A computed minibinder series against the maturation factor HypA

The target is the hydrogenase maturation factor HypA from Lolliginicoccus, a member of a family that helps deliver nickel to hydrogenase enzymes. The chain used here may be a single domain of it.

Target sequence: MHELAITESIVDAVCEHAAGRRVRSVQVEIGALCAVVPDAMHFCFDLATAGTIADGAALDLDIITARARCKACDREFVLVDMILLCDCGSADVDVITGREMCIKSMKVG

The binder is a 64-residue minibinder, and the starting design reads:

Starting design: GRYFRRELERYVERDENGEPYTVVVFLRGEEDENGEEDEEDAERWVEIVRRLSDNESEITFRKQ

Structure prediction before any mutation:
């Protein structure tokens, strides 16, 4: 499952940063282009944290809007349907946001 | 891949109210097949630790 692999990676990092401290909550940023299902992420996070120092931690999942910039017309636009195509007809675009996969913050203690 | 974290710098700052917080600068990267740290692809991060109460702290991460 896509979400399980992502959450296992996140939980490994969480436990490393916790350095033996109990984890109460984790705030994670996930880009919209990662195409995660939030309910699946929460389910997989609960599975991945079970038996770790993050067991029972709350997951705050922040989905980051995907944005791109067209190299042909220099317009910046939102990627609603994950199609990398500018309204001008060019597919020559740079993704600015929407591929994030990182821990924003944690509460420990 | 496994990840590594290597602390580079640690110091205490104070905010505008005089409250202390800890700043930790570290490298984060992936270990290679031999368990060695791959520093060329490692990223620099800042960890800010603030005390919220007697029994709770908040850790915030920023990529540099």

This design sits against two neighboring features of HypA: a helix that presents S9, D12, A13, E16 and H17, and a strand that runs from C102 to V108, with R24 close to the strand's far end. The binder's strand 4 does most of the work. Its residues S57, I59 and F61 pair backbone to backbone with the target's V108, M106 and K104, like one more strand added to a sheet. The F61 side chain rests on H17, I103, S105 and M106, while E56 lies over R24 and K107. From strand 3, L52 covers K107. On the helix side, R5 hydrogen-bonds to H17 and F26 packs against the same histidine. Every structure and every binding outcome below is computed, and no experiment stands behind any of them.

1. The first mutant carries two edits, D38V and N55D. The predicted affinity of the D38V, N55D variant, set against the starting design, comes out ahead. Residue 38 is in a binder loop and has no steady contact with the target before or after, so the contacts give it no visible role. Residue 55, in the loop leading into strand 4, changes more. N55 only grazes R24, V108 and G109, whereas D55 forms a salt bridge with R24 and a hydrogen bond to it through its own backbone. E56 also gains a salt bridge with R24, and T60 now packs on the target's S105. A negative charge facing an arginine is a likely contributor, but the two edits were made together and the gain can't be assigned to either. Both are carried forward in the new baseline.

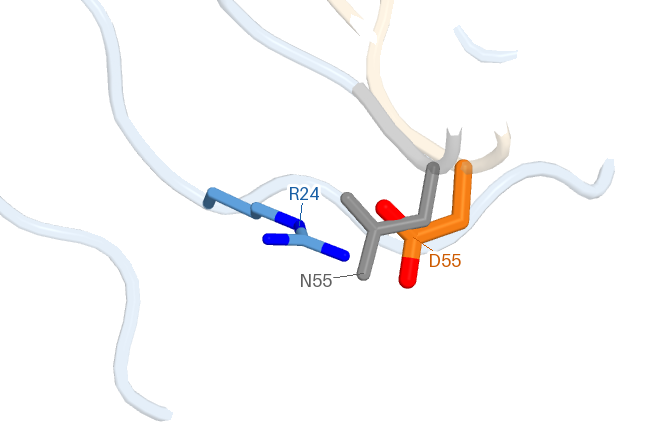
Close-up of N55D, with the old side chain in gray, the new one in orange and the target's R24 in blue. These views use one predicted model apiece and draw its polar contacts as dashes; the text follows the consensus of the predictions, so the two can differ.

2. The next mutant makes one edit, L52R, on strand 3. The interaction made by the L52R variant is predicted to lose a great deal of strength against the baseline. In the baseline, L52 lays its greasy side chain along the target's K107. With arginine there, the model no longer settles on a trustworthy placement, so there are no new contacts to read. The probable reason is charge: arginine and K107 are both positive and should repel each other. The baseline keeps L52.

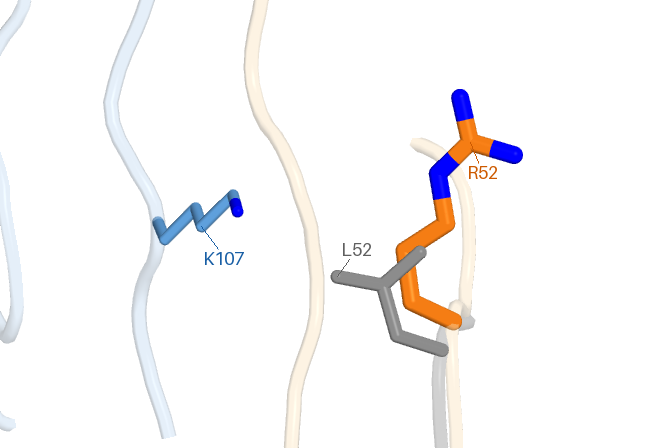
Close-up of L52R, with the target's K107.

3. This mutant combines L52F on strand 3 with I59Y on strand 4. Applied to the baseline, the pair strongly disfavors binding in the prediction. L52 had been covering K107, and I59 had been packing on M106 and V108 while its backbone paired with M106. Neither F52 nor Y59 has a reliable modelled position. Both replacements are larger and aromatic, so crowding is a reasonable suspicion, but the model can't show it, and nothing here separates one edit from the other. The baseline is unchanged.

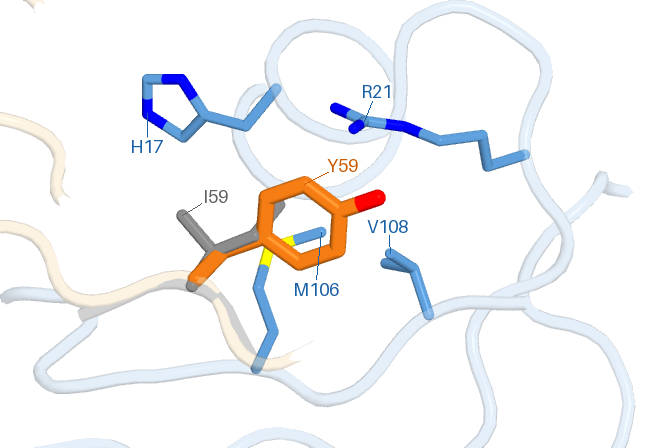
Close-up of I59Y, the variant laid onto the earlier design's pose, with the target's H17, R21, M106 and V108.

4. Here L52K is paired with D55N, which restores the original asparagine in the loop. The predicted affinity of the L52K, D55N variant, set against the baseline, comes out far behind. Two things are given up at once: the packing of L52 on K107, and the negative charge of D55 beside R24. The model offers no dependable position for either new residue. A lysine facing K107 puts two positive charges together, which probably hurts, though the pair of edits leaves the blame shared. The baseline retains L52 and D55.

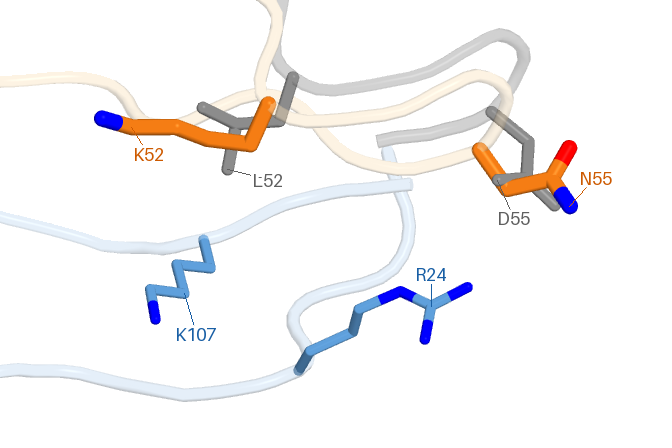
Close-up of D55N and L52K, with the target's R24 and K107.

5. The single edit T60Y falls on strand 4, between the two pairing residues I59 and F61. The interaction made by the T60Y variant is predicted to lose much of its strength against the baseline. T60 is a small side chain resting on the target's S105. Tyrosine is far bulkier, and the model can't place it with confidence. The likeliest reading is that the space beside S105 suits a small residue, which is an inference from size alone. T60 stays in the baseline.

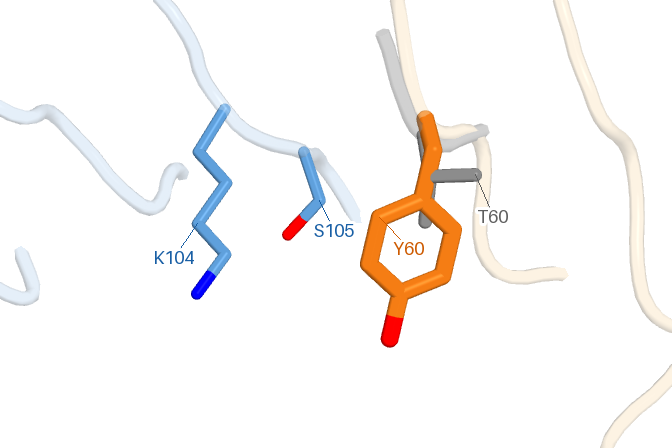
Close-up of T60Y, with the target's K104 and S105.

6. The edit S57D is also on strand 4, at the residue that pairs with V108. Applied to the baseline, S57D favors binding in the prediction. The backbone-to-backbone hydrogen bond with V108 is the same before and after, as expected when only the side chain changes. Nearby, E56 now packs on K107, while I59 gives up its packing on M106. Those shifts are small and don't fully account for the result. One possibility is that another negative charge suits an edge of HypA that carries R24 and K107, although D57 makes no salt bridge here. The baseline now includes D57.

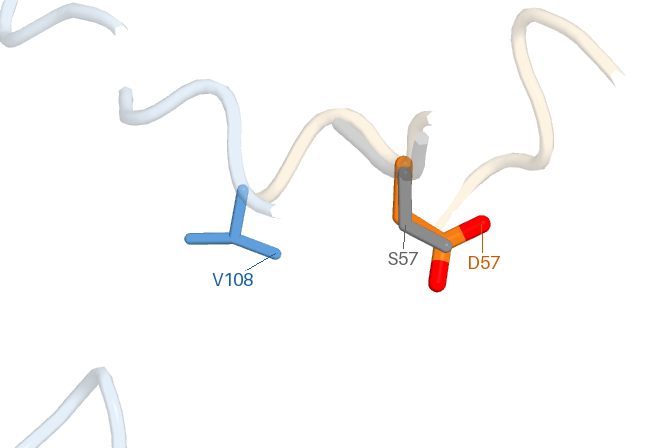
Close-up of S57D, with the target's V108.

7. This mutant joins R51Q on strand 3 with D55N in the loop. The predicted affinity of the R51Q, D55N variant, set against the baseline, comes out about even. Residue 51 has no steady contact with the target as either arginine or glutamine. At 55, the aspartate's backbone hydrogen bond to R24 disappears, and N55 is left with glancing contact to R24, V108 and G109. That loss seems to cost little, perhaps because E56 still offers R24 a negative partner. The baseline isn't replaced, so R51 and D55 remain.

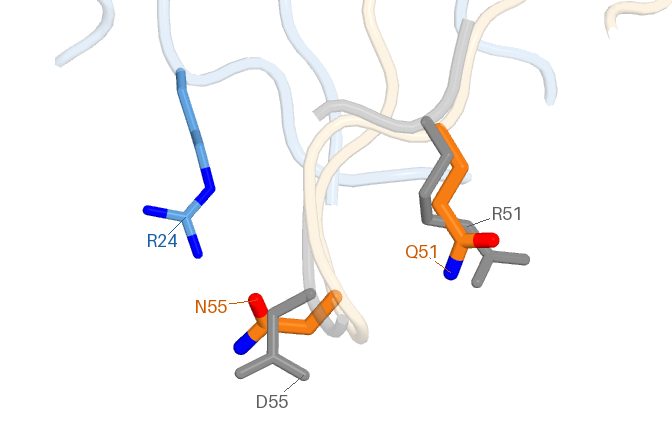
Close-up of D55N and R51Q, with the target's R24.

8. The edit R5T is on strand 1, facing the target's helix. The interaction made by the R5T variant is predicted to keep roughly the strength of the baseline. R5 hydrogen-bonds to H17. The shorter T5 hydrogen-bonds to E16 instead, and the binder's E47 picks up a hydrogen bond to H17, while I59 recovers its packing on M106. One polar contact appears to be traded for others, which would fit an even result. The baseline keeps R5.

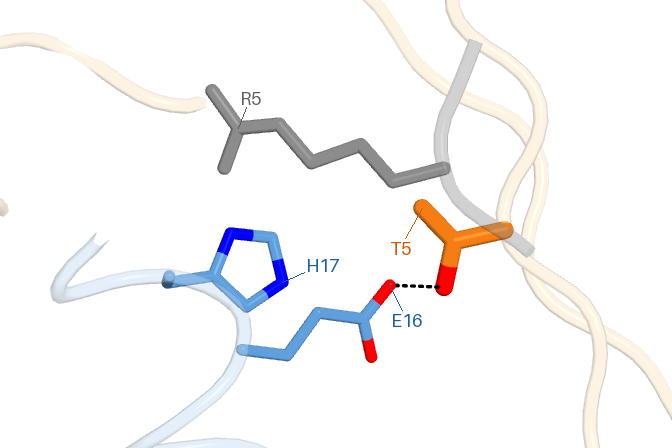
Close-up of R5T, with the target's E16 and H17.

9. The edit T60I returns to the strand 4 position over S105. Applied to the baseline, T60I strongly disfavors binding in the prediction. T60 packs properly on S105, whereas I60 has only slight contact with K104 and S105. F61 gains some packing on S105, evidently not enough to compensate. Isoleucine is bulkier than threonine and has no hydroxyl, so it may be a poor match for a polar serine and its lysine neighbor. T60 stays.

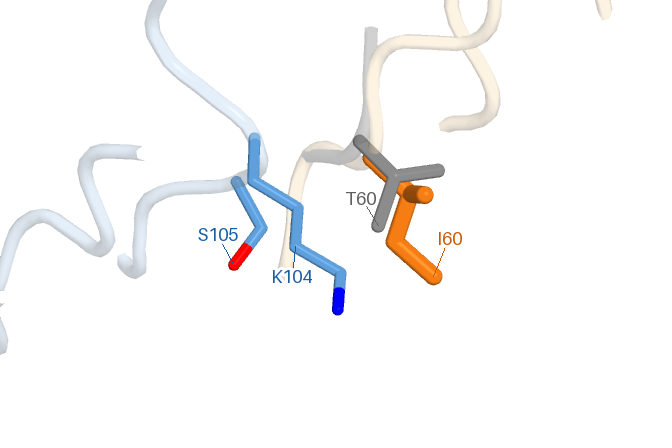
Close-up of T60I, with the target's K104 and S105.

10. Two edits come together here: R28Y on strand 2 and E56Q on strand 4. The predicted affinity of the R28Y, E56Q variant, set against the baseline, comes out far behind. The two sites tell different stories. R28 only brushes A13, E16 and H17, and Y28 packs on H17, which looks like a local improvement. Q56 still lies on R24 but loses both the salt bridge and the packing on K107, and the backbone hydrogen bond from D55 to R24 goes too. Glutamine has no charge to offer R24, a plausible source of the loss, but the mutant doesn't isolate it. The baseline keeps R28 and E56.

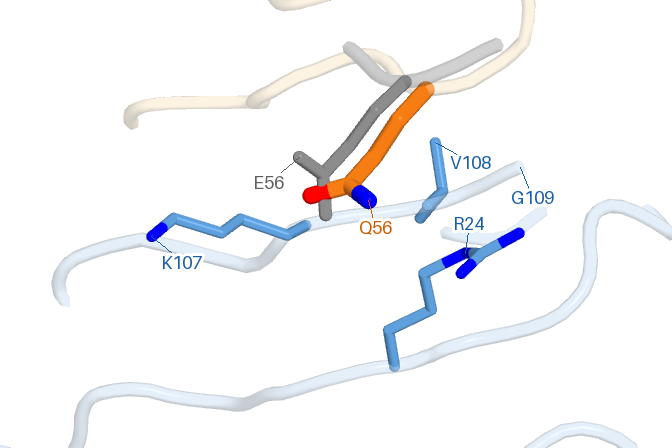
Close-up of E56Q, with the target's R24, K107, V108 and G109.

11. The edit R28F is made alone on strand 2. The interaction made by the R28F variant is predicted to gain strength over the baseline. Where R28 had only loose contact with the helix, F28 packs on A13, E16 and H17. The start of the binder also draws in: R2 and Y3 now pack on D12, and Y3 hydrogen-bonds to S9. A flat, greasy ring probably covers this stretch of helix better than a charged, flexible arginine. F28 enters the baseline.

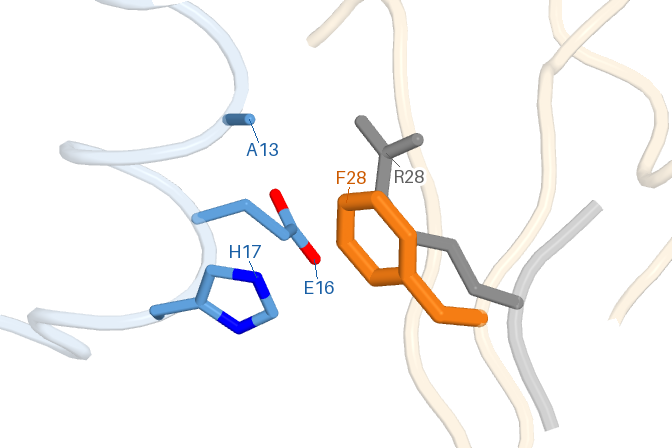
Close-up of R28F, with the target's A13, E16 and H17.

12. This mutant pairs R2K, near the binder's first residue, with E56Y on strand 4. Applied to the baseline, the pair strongly disfavors binding in the prediction. R2 packs on S9 and D12, while K2 has only faint contact with D12. E56 packs on R24 and K107 and forms a salt bridge with R24. Y56 keeps the K107 packing but loses R24 altogether, and D55's backbone hydrogen bond to R24 vanishes as well. Losing the negative charge opposite R24 is a likely part of the damage, with an unknown share due to R2K. The baseline is unchanged.

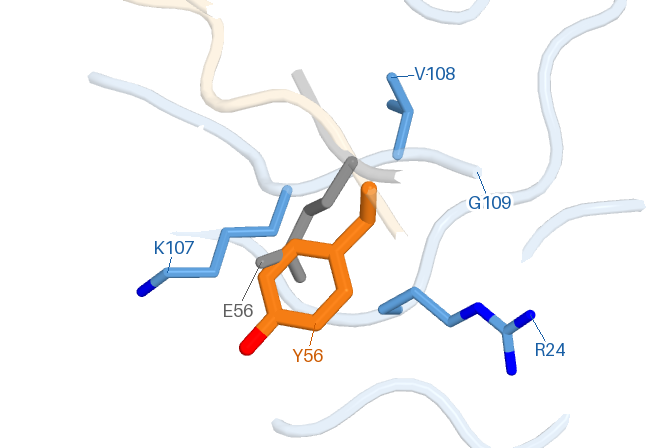
Close-up of E56Y, with the target's R24, K107, V108 and G109.

13. The edits here are R2N and D55Y, both in loops. The predicted affinity of the R2N, D55Y variant, set against the baseline, comes out far behind. N2 retains only slight contact with D12, where R2 had packed on S9 and D12. Y55 skims R24, V108 and G109 without the backbone hydrogen bond to R24. R5 also loses its hydrogen bond to H17. Asparagine is shorter than arginine and uncharged, so it probably serves D12 less well, but the effects of the two edits can't be separated. R2 and D55 stay.

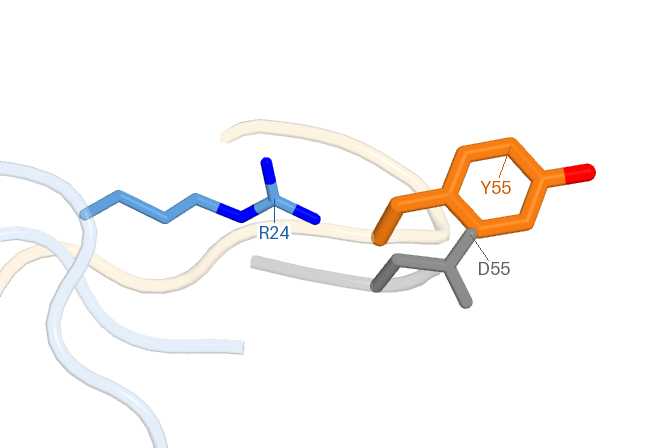
Close-up of D55Y, with the target's R24.

14. The single edit D55I tests the same loop position with a greasy side chain. The interaction made by the D55I variant is predicted to keep about the strength of the baseline. The backbone hydrogen bond to R24 is lost, and I55 makes only light contact with R24, V108 and G109. As E56 remains in place, the arginine may still be well enough satisfied. The baseline keeps D55.

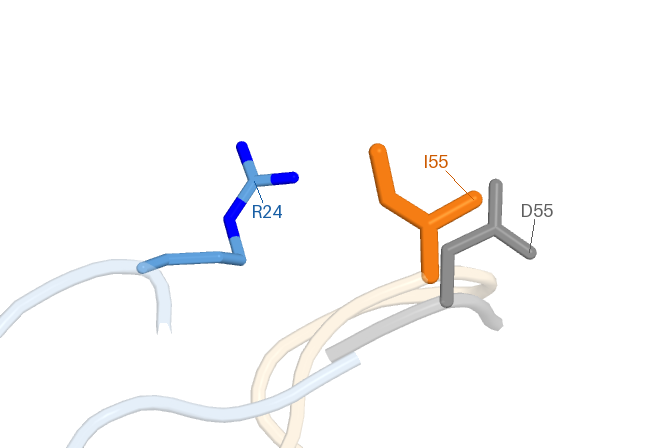
Close-up of D55I, with the target's R24.

15. This mutant combines Y3H on strand 1 with I59L on strand 4. Applied to the baseline, the pair favors binding in the prediction. Y3 hydrogen-bonds to S9 and packs on D12, A13 and E16. H3 packs on S9, D12 and A13 and forms two hydrogen bonds to D12, one of them from its backbone, while R2 lets go of D12. On the strand, L59 keeps the backbone pairing with M106 and packs on M106 as well as V108. Histidine offers a polar partner to an acidic residue, and leucine stays greasy, so either edit could contribute; the gain belongs to the pair. Both enter the baseline.

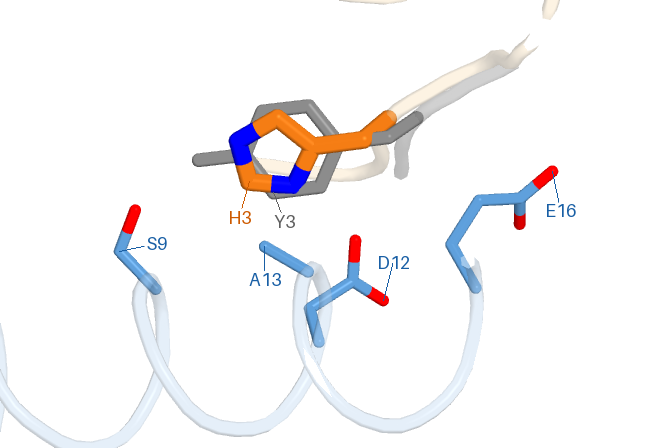
Close-up of Y3H, with the target's S9, D12, A13 and E16.

16. The edit R5T is tried again, now in a baseline that also carries F28, H3 and L59. The predicted affinity of the R5T variant, set against this baseline, comes out far behind. T5 again hydrogen-bonds to E16, replacing R5's hydrogen bond to H17 and its packing on E16. This time H3 loses its packing on D12 and both hydrogen bonds to it, and a new salt bridge from D57 to R21 doesn't make up the difference. It seems that R5 now helps hold the end of the binder against the helix, though that is inferred from the lost contacts. R5 stays.

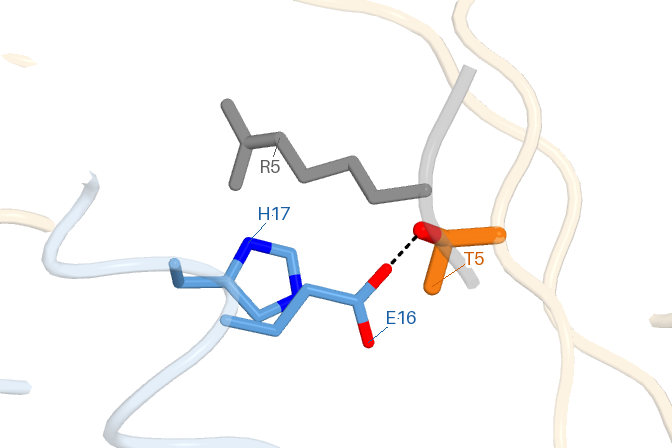
Close-up of R5T, with the target's E16 and H17.

17. The last mutant makes the edit F61Y on strand 4. The interaction made by the F61Y variant is predicted to keep about the strength of the baseline. F61 packs on H17, I103, S105 and M106 and pairs through its backbone with K104. Y61 does all of this and also packs on K104. The two side chains share the same aromatic ring, which probably explains why so little changes. F61 remains.

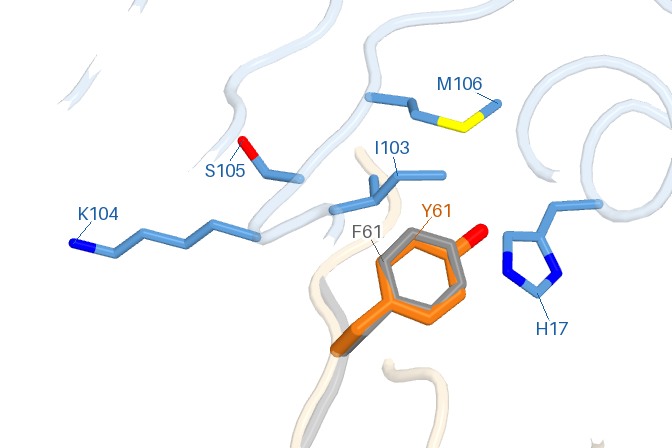
Close-up of F61Y, with the target's H17, I103, K104, S105 and M106.

The best design of the series is therefore the baseline reached with Y3H and I59L. It differs from the start by Y3H, R28F, D38V, N55D, S57D and I59L, and it is predicted to bind far better than the starting design, with a confidently modelled interface.

Final design: GRHFRRELERYVERDENGEPYTVVVFLFGEEDENGEEVEEDAERWVEIVRRLSDDEDELTFRKQ

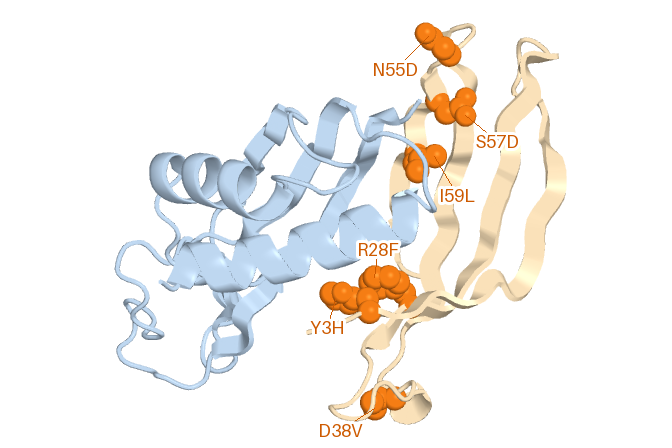
The whole final complex, with the target in pale blue, the binder in pale orange and the side chains that differ from the start as orange spheres.

What the predictions favor against this target is a binder strand that pairs with the 104 to 108 stretch, flanked by side chains matched to what lies beneath them. Along that strand, position 61 wants an aromatic ring, and phenylalanine and tyrosine serve about equally. Position 60 wants to stay a small threonine over S105, since both bulkier replacements fare far worse. Position 59 accepts isoleucine or leucine; tyrosine appears only in a failing pair, so the case against it is suggestive. Position 57 prefers aspartate to serine, for reasons the contacts only partly show.

Near R24 and K107, the predictions favor keeping a glutamate at 56. Both mutants that remove its charge do much worse, though each carries a second edit. Position 55 is more forgiving: isoleucine alone is neutral, and so is asparagine alongside R51Q. At 52, leucine over K107 is the safe choice. Arginine alone is strongly unfavorable, and lysine and phenylalanine both fall in losing pairs.

Against the helix, a phenylalanine at 28 is favored over arginine, and a histidine at 3 is promising, with its credit shared with I59L. R2 is best left alone, on tentative evidence, as both of its replacements came with another edit. Position 5 carries the broadest lesson: the same R5T edit is neutral in one baseline and costly in a later one, so a residue that seems dispensable is worth testing again once its surroundings change.